# Side-chain replacements in a minibinder against an acetyltransferase family protein

The target is an acetyltransferase family protein from Hyphomicrobiales.

Target sequence: MSAKTPDDIAFRPVEPGDLPMLARWVAQPHWQEWWGDPETEVGYIRDMIEGRDHTCSPFLITLDGEPAGYIQAWRVGPHQIPEWTAESPWLLEVPAEAVGVDLSLADAQQLSQGIGSAALRRFANSLVAQGHETIVIDPDPANARAVAAYRKAGFRPVRHLEGRTPGVLIMQFQQDSDLT

Starting binder sequence: MTKEERLFRALMMSRGNRKMVSIKLNYIIKRYSEEERKKFMEYFSKKVDDEELDSIIRKIKYKLKSVKDGENSEENKKNLRDLLKLAEELRKER

Backbone model:
Amino acid sequence: MSAKTPDDIAFRPVEPGDLPMLARWVAQPHWQEWWGDPETEVGYIRDMIEGRDHTCSPFLITLDGEPAGYIQAWRVGPHQIPEWTAESPWLLEVPAEAVGVDLSLADAQQLSQGIGSAALRRFANSLVAQGHETIVIDPDPANARAVAAYRKAGFRPVRHLEGRTPGVLIMQFQQDSDLT
Amino acid sequence: MTKEERLFRALMMSRGNRKMVSIKLNYIIKRYSEEERKKFMEYFSKKVDDEELDSIIRKIKYKLKSVKDGENSEENKKNLRDLLKLAEELRKER
């Protein structure tokens, strides 16, 4: 009997037809802790999929082919200019080809089941397979649950960057070979 | 390139990344003078269509609702209300 194996987690680009569902996800209480109103947030994603923002790419996380969460990859290099680095100096301390990741799960109960860690690890591995050497995530260090989940996914704090940007802990993906 | 042009390019480059847009709005209300915010909004209004101007108005409105109490919170709210009023006035002129 098959269960929640890693083979059940996949990713696909967000499509225009997904936007109504994403609006409903945004309206959920656990999304509302971090996200704005549904209309505005869907507008952001629409800008990405319609090509008005080339720096950030949105994906759905699927479990057994069913939508289960949202993950996006953003390019660090385009943000290595004074307009951003004045407030986020850590941006200059990672390679221009680095990719940042943000994620959220559709269902609040899935937050406690390790699915977020598994999805994040698989997504990071897919970025490595595409040739990306530096993959980062930037949670609020006060969010102990997120930090623990990202650590479980293989991310580790970049120690020399701690404290440089208030409210941001920079963590970098460590491949299994780097962990002994 | 002028200050408002650089800010506009930065904001529009990342317009699909809600975290980045929020960071830029915070920067504008906390770091720019009243005159600089006015110049930026006038520049922005000239460069974008009605839909994009409506979009930034919605983003400012939402930001105003979410300003947390704390040091300088009343000044930040005032700066947001002033920015919103300017954006709405510019929208009406179109």

Every structure and outcome here comes from computational prediction, not from a laboratory measurement.

## Trial 1: I28L and K30R

Two replacements in the binder's second helix, I28L and K30R, are together predicted to be advantageous relative to the starting design. Position 28 makes no lasting contact with the target as either isoleucine or leucine. Lys30 makes none either, but Arg30 forms a salt bridge with target Glu87, and binder Tyr27 gains packing against target Glu83. Arginine's broad guanidinium group may reach the carboxylate more readily than lysine's amine, although the two replacements cannot be credited separately. Both are carried forward.

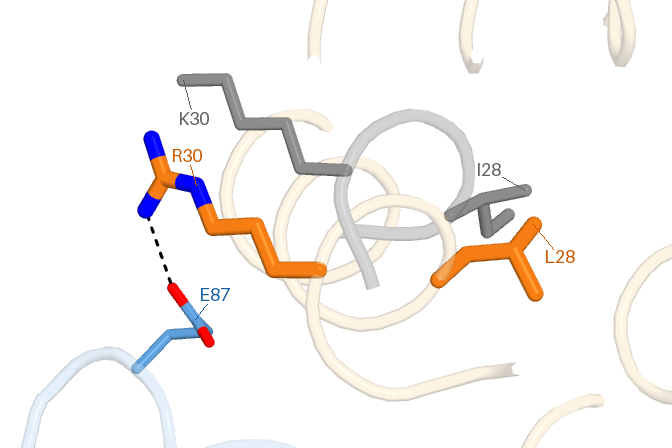
K30R and I28L with target Glu87; in the close-ups, old side chains are gray, new ones orange and target residues blue. Only one of the repeated predictions is pictured each time, with dashes for its possible hydrogen bonds; the discussion ignores those that don't recur across predictions.

## Trial 2: Y62S

With Y62S, in the binder's fourth helix, predicted affinity is higher than for the best design so far. Tyr62 lies against target Trp35 and Gly36 and hydrogen-bonds to the Gly36 backbone. Ser62 touches target Thr40 instead, and binder Arg18 loses a hydrogen bond to the backbone of target Trp34. These contacts do not readily explain the gain; perhaps the smaller residue lets the helix settle more comfortably. Ser62 is kept.

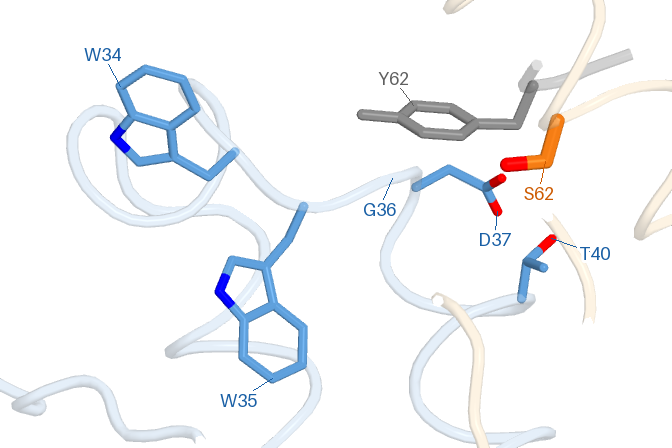
Y62S with target Trp35, Gly36 and Thr40.

## Trial 3: R18L

R18L, at the start of the binder's second helix, is predicted to be severely damaging. Arg18 rests against target Trp35, Glu41 and Tyr44 and forms a salt bridge with Glu41. With leucine, the binder has no reliable modelled position on the target. Leucine offers nonpolar surface but neither the reach nor the charge that this mixed aromatic and acidic site appears to need. Arg18 stays.

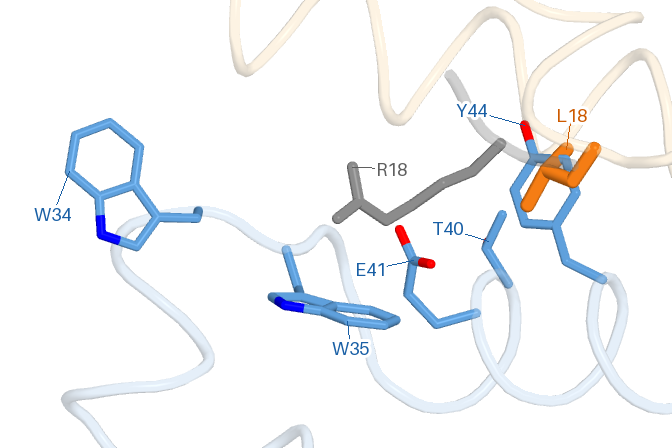
R18L laid onto the earlier design's pose, with target Trp35, Glu41 and Tyr44.

## Trial 4: S14A

At the end of the binder's first helix, S14A is computed to be highly unfavorable. Ser14 hydrogen-bonds to target His79 and packs against target Trp84. Alanine preserves the packing but has no hydroxyl group for the hydrogen bond. Because the chemical change is so small, the result suggests that this one polar interaction matters a great deal. Serine is retained.

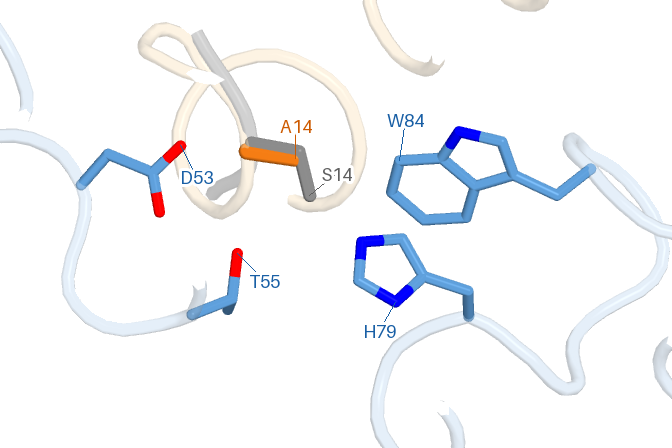
S14A with target Asp53, Thr55, His79 and Trp84.

## Trial 5: K59Y

The design carrying K59Y, in the fourth helix, is expected to be a much weaker binder. Lys59 lies along target Tyr44 and pairs its charge with target Asp47. The tyrosine variant cannot be placed on the target with confidence. An aromatic ring could in principle meet Tyr44, but it is bulkier and cannot supply the salt bridge, and either difference may contribute. The replacement is dropped.

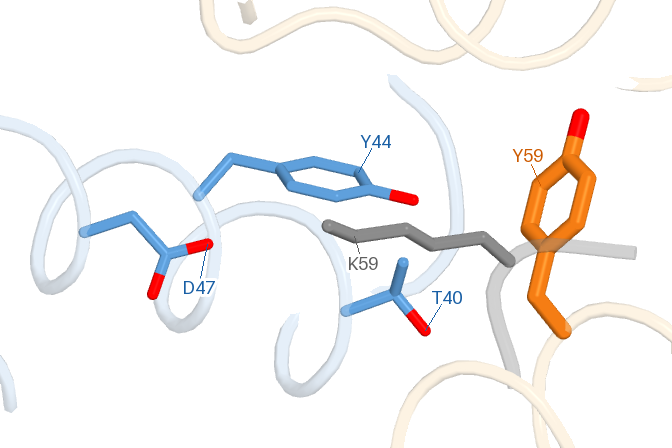
K59Y with target Thr40, Tyr44 and Asp47.

## Trial 6: R18S

Predicted affinity is far lower with R18S in the binder's second helix. Serine is polar, but it is uncharged and probably too short to reproduce arginine's salt bridge to target Glu41 or its packing with target Trp35 and Tyr44. No dependable arrangement of the complex emerges, and the best design so far is unchanged.

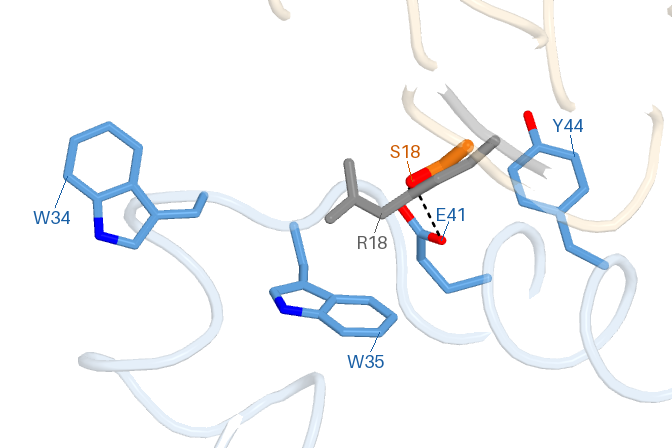
R18S with target Trp34, Trp35, Glu41 and Tyr44.

## Trial 7: R18V

R18V, at the same binder position, is expected to reduce affinity sharply. The binding geometry again becomes uncertain. Valine is short, branched and a relatively poor helix former. Since helix-friendly leucine also fares badly, however, the likelier common cause is the loss of arginine's long, charged side chain among target Trp35, Glu41 and Tyr44. Valine is not adopted.

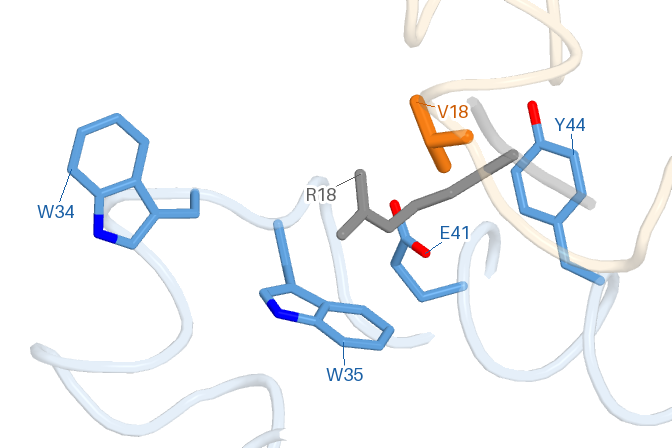
R18V laid onto the earlier design's pose, with target Trp35, Glu41 and Tyr44.

## Trial 8: R15H

R15H, in the loop between the binder's first two helices, is computed to be strongly unfavorable. Arg15 packs against target Asp47 and Arg52 and hydrogen-bonds to the Arg52 backbone, while its own backbone bonds to target Asp53. These interactions apparently outweigh the closeness of the two positive arginines. The histidine variant has no trustworthy placement, possibly because its shorter, mostly neutral side chain cannot span the same partners. Arg15 remains.

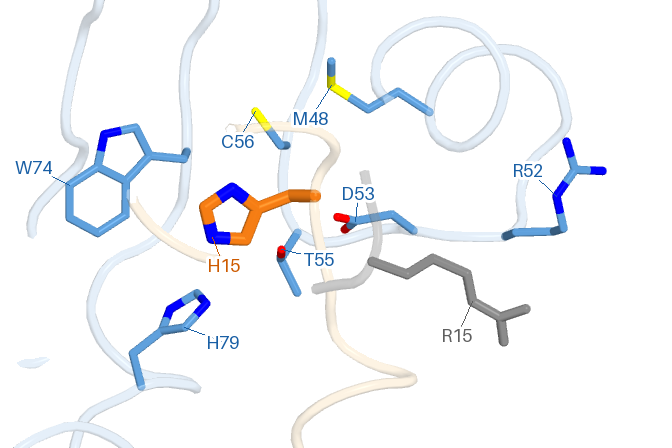
R15H laid onto the earlier design's pose, with target residues including Met48, Arg52 and Asp53.

## Trial 9: S14V and R18S

Combining S14V in the binder's first helix with R18S in its second is predicted to be very damaging. The pair removes both the hydroxyl that bonds to target His79 and the charge that pairs with target Glu41, and the modelled complex is unreliable. R18S alone already carries a large penalty, so this trial says little about valine at position 14. Neither replacement is kept.

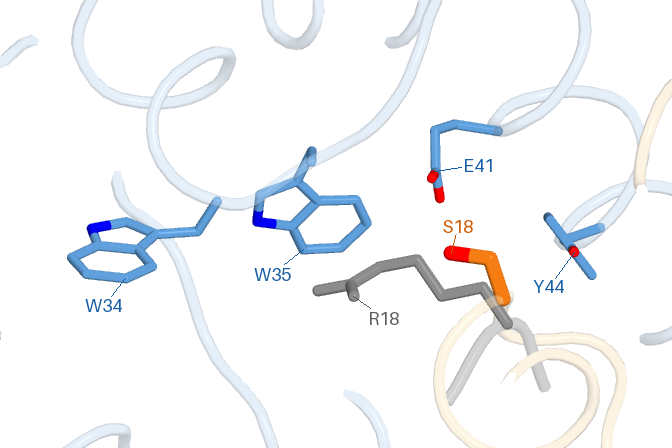
R18S laid onto the earlier design's pose, with target Trp34, Trp35, Glu41 and Tyr44.

## Trial 10: K19N and R30K

With K19N and R30K, both in the second helix, the design is expected to be a far weaker binder. Lys19 forms salt bridges with target Asp102 and Asp138, and Arg30 forms one with target Glu87. The variant's position is too uncertain for new contacts to be assigned. Neutral asparagine cannot balance two carboxylates, and lysine at position 30 made no steady contact in the starting design, so either replacement could contribute. Lys19 and Arg30 both stay.

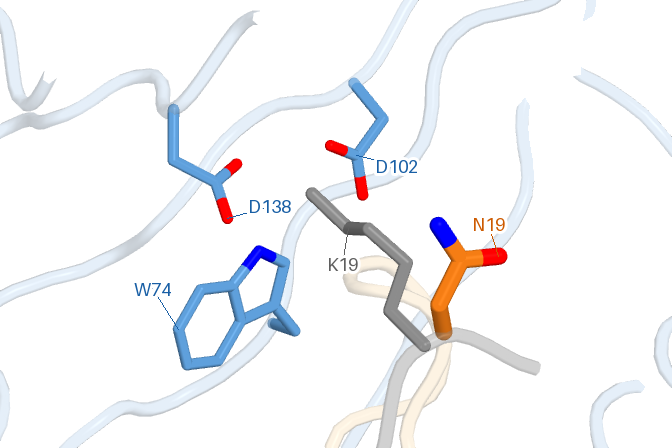
K19N laid onto the earlier design's pose, with target Trp74, Asp102 and Asp138.

## Trial 11: Y27R

Y27R, in the binder's second helix, gives much lower predicted affinity. Tyr27 lies across target Glu83, Ala86 and Glu87, whereas the arginine variant finds no well-defined binding position. A positive charge might seem suited to two glutamates, but the result suggests that the ring's broad, rigid packing surface matters more here. Tyrosine is retained.

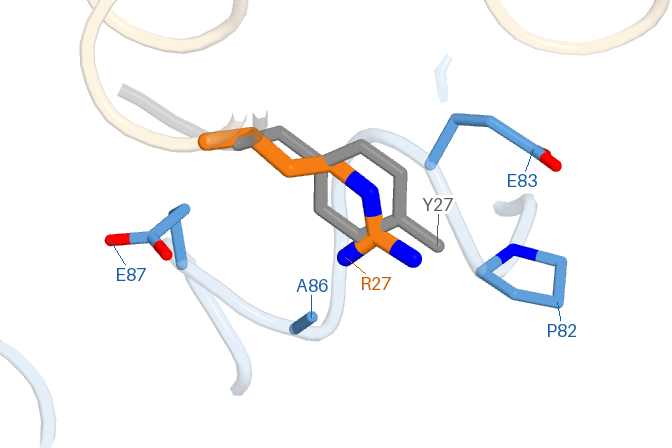
Y27R with target Pro82, Glu83, Ala86 and Glu87.

## Trial 12: M20F

Also in the second helix, M20F is computed to be very unfavorable. Methionine and phenylalanine both contact target Trp74, His79 and Trp84, but in the variant the backbone of binder Arg15 loses its hydrogen bond to target Asp53. Flexible methionine may fit among these rings in a way that rigid phenylalanine cannot without shifting the nearby binder loop. Having the same neighbors does not guarantee the same fit, and Met20 is kept.

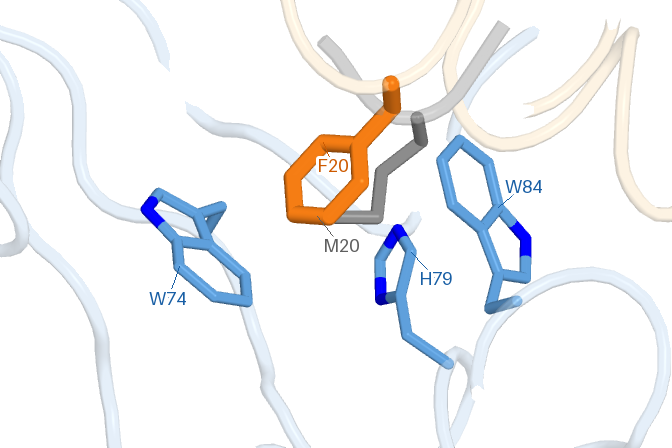
M20F with target Trp74, His79 and Trp84.

## Trial 13: K24G

K24G, in the middle of the binder's second helix, is expected to enhance affinity. Lys24 packs against target Glu83 and Trp84 and hydrogen-bonds to the Glu83 backbone. Gly24 only grazes Trp84, and binder Met13 loses its contact with target His79. The contacts do not account for the gain, and glycine usually destabilizes helices. One possibility is that removing the side chain relieves crowding near Trp84. Gly24 joins the best design so far.

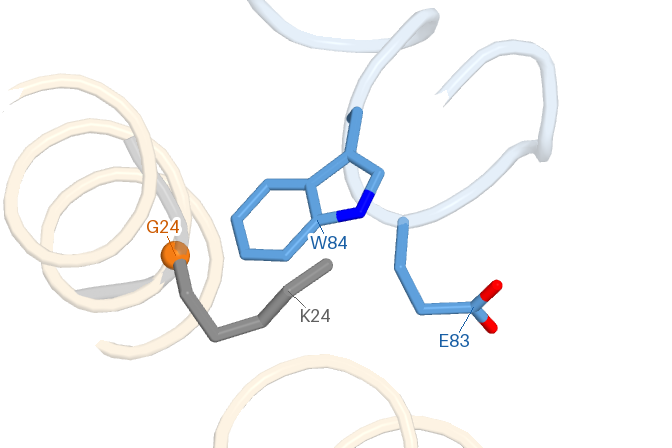
K24G with target Glu83 and Trp84.

## Trial 14: R31S

R31S, near the end of the second helix, is predicted to be tolerated, with little change either way. Binder Arg31 packs against target Ala86, hydrogen-bonds to its backbone and forms a salt bridge with target Glu87. Ser31 has only marginal contact with Glu87. The lost interactions seem dispensable, perhaps because binder Arg30 already pairs with that glutamate. As there is no gain, the design keeps Arg31.

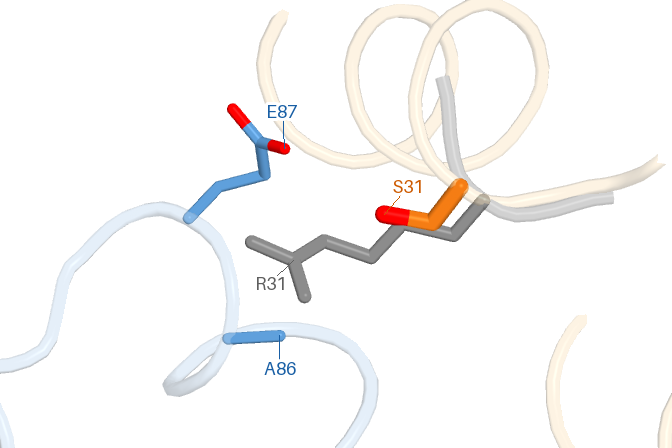
R31S with target Ala86 and Glu87.

## Trial 15: R15E and R18Y

R15E in the binder's loop and R18Y in its second helix are together expected to reduce affinity greatly. Glu15 still bonds to the backbone of target Arg52, but it brings a negative charge close to target Asp47 and lacks the backbone hydrogen bond to target Asp53. Tyr18 keeps contact with target Tyr44 while losing Trp35 and the Glu41 salt bridge.

Contacts along the first helix also shift: binder Leu7 and Ala10 leave target Glu83, and binder Leu7 and Leu11 meet target Trp84 as Ser14 loses it. Poorer charge matching at both replaced positions is a plausible cause, though their shares cannot be separated. Both arginines stay.

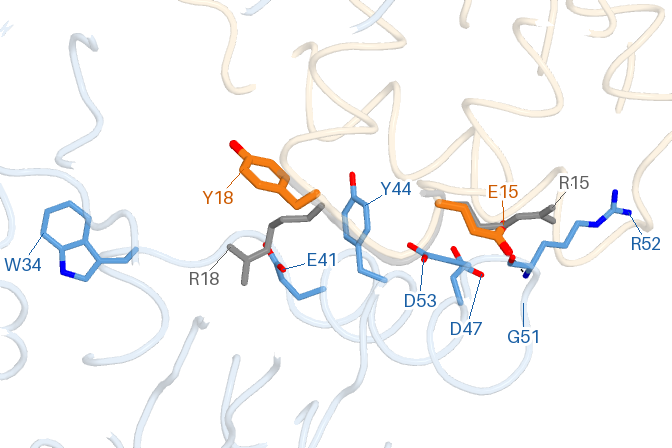
R15E and R18Y with target Glu41, Tyr44, Asp47, Arg52 and Asp53.

## Trial 16: R15M

Predicted affinity is lower with the loop replacement R15M. Met15 retains packing with target Asp47 but loses arginine's interactions with target Arg52 and Asp53. Among other shifts, binder Ser14 leaves target Trp84 and binder Asn17 leaves target Cys56. The penalty is smaller than with histidine, suggesting that a long, flexible chain does part of arginine's job, while the full set of contacts needs its polar tip. Methionine is not carried forward.

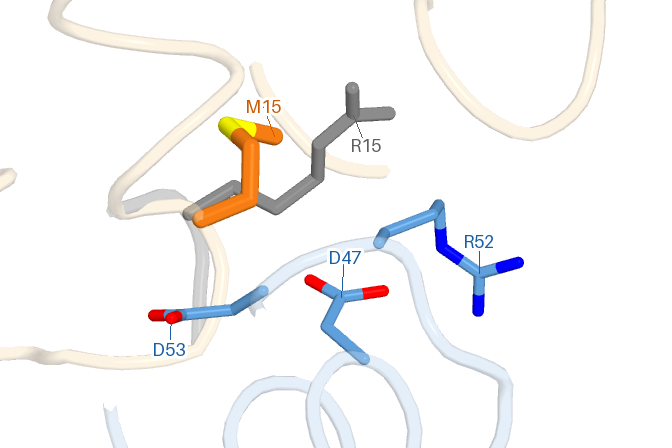
R15M with target Asp47, Arg52 and Asp53.

## Trial 17: L7K

In the binder's first helix, L7K is predicted to be highly damaging. Leu7 rests against target Glu83. Lysine could in principle pair with that glutamate, yet the variant yields no credible binding geometry. One packing contact hardly explains so large an effect; leucine may also help hold the binder's helix in place. Leu7 remains.

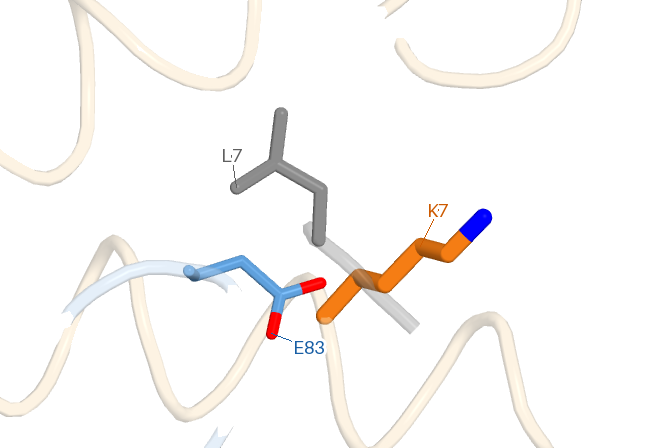
L7K with target Glu83.

## Trial 18: M13A

M13A, in the first helix, leaves predicted affinity about the same. Met13 packs against target Thr55 and Pro78, while Ala13 only brushes the target loop from Arg52 to Thr55. Binder Leu11 gains contact with target Trp84 as Ser14 loses it, and binder Ala10 leaves target Glu83. The methionine's packing appears either minor or offset by this rearrangement. The best design so far keeps Met13.

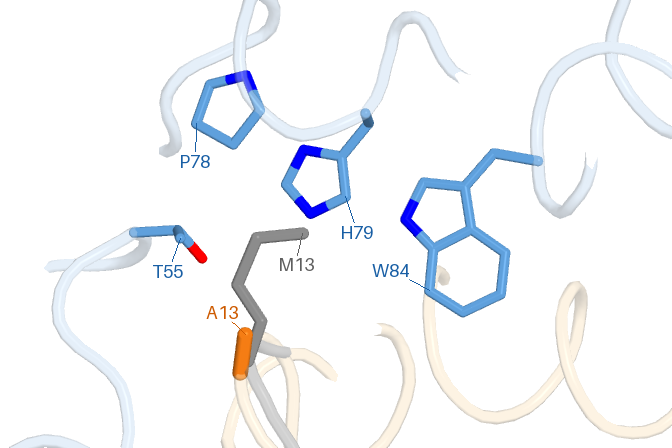
M13A with target Thr55, Pro78, His79 and Trp84.

## The design with K24G, I28L, K30R and Y62S

The best design overall is the one reached in trial 13, which carries K24G, I28L, K30R and Y62S. It is expected to be a much stronger binder than the starting design, and its interface is predicted with confidence.

Final binder sequence: MTKEERLFRALMMSRGNRKMVSIGLNYLIRRYSEEERKKFMEYFSKKVDDEELDSIIRKIKSKLKSVKDGENSEENKKNLRDLLKLAEELRKER

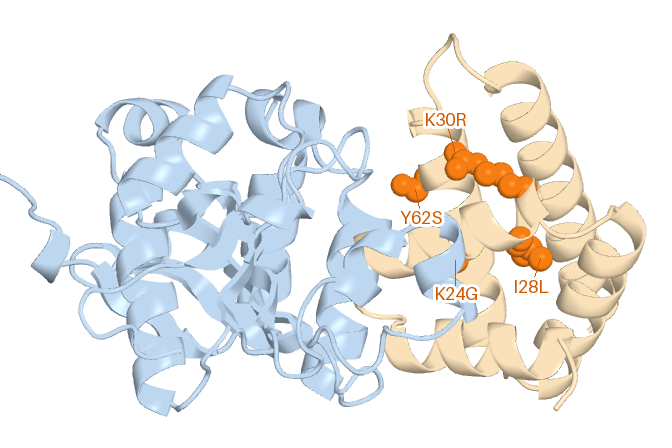
The whole final complex, with the target in pale blue, the binder in pale orange and the side chains that differ from the start as orange spheres.

## What this target wants from a binder

The predictions favor long, positive side chains at particular points on this acidic surface. Binder Arg18 is the best-supported case, pairing with target Glu41 while packing against Trp35 and Tyr44. Binder Arg15 is favored beside target Asp47, Arg52 and Asp53, as is binder Lys59 beside target Tyr44 and Asp47. Binder Lys19, at target Asp102 and Asp138, and binder Arg30, at target Glu87, fit the pattern, although neither is tested alone.

Around the target stretch from His79 to Glu87, shape and specific hydrogen bonding appear to count for more than added charge. Here the predictions favor the binder's small hydroxyl-bearing Ser14, flexible Met20, aromatic Tyr27 and nonpolar Leu7. Small residues are preferred to the original ones at binder positions 24 and 62, and are tolerated at 13 and 31.

The changes to avoid, according to these predictions, are shortening or neutralizing the binder's key basic side chains, removing the Ser14 hydroxyl, putting a rigid ring at position 20, and trading the packing at position 7 or 27 for a positive charge merely because a target glutamate is nearby.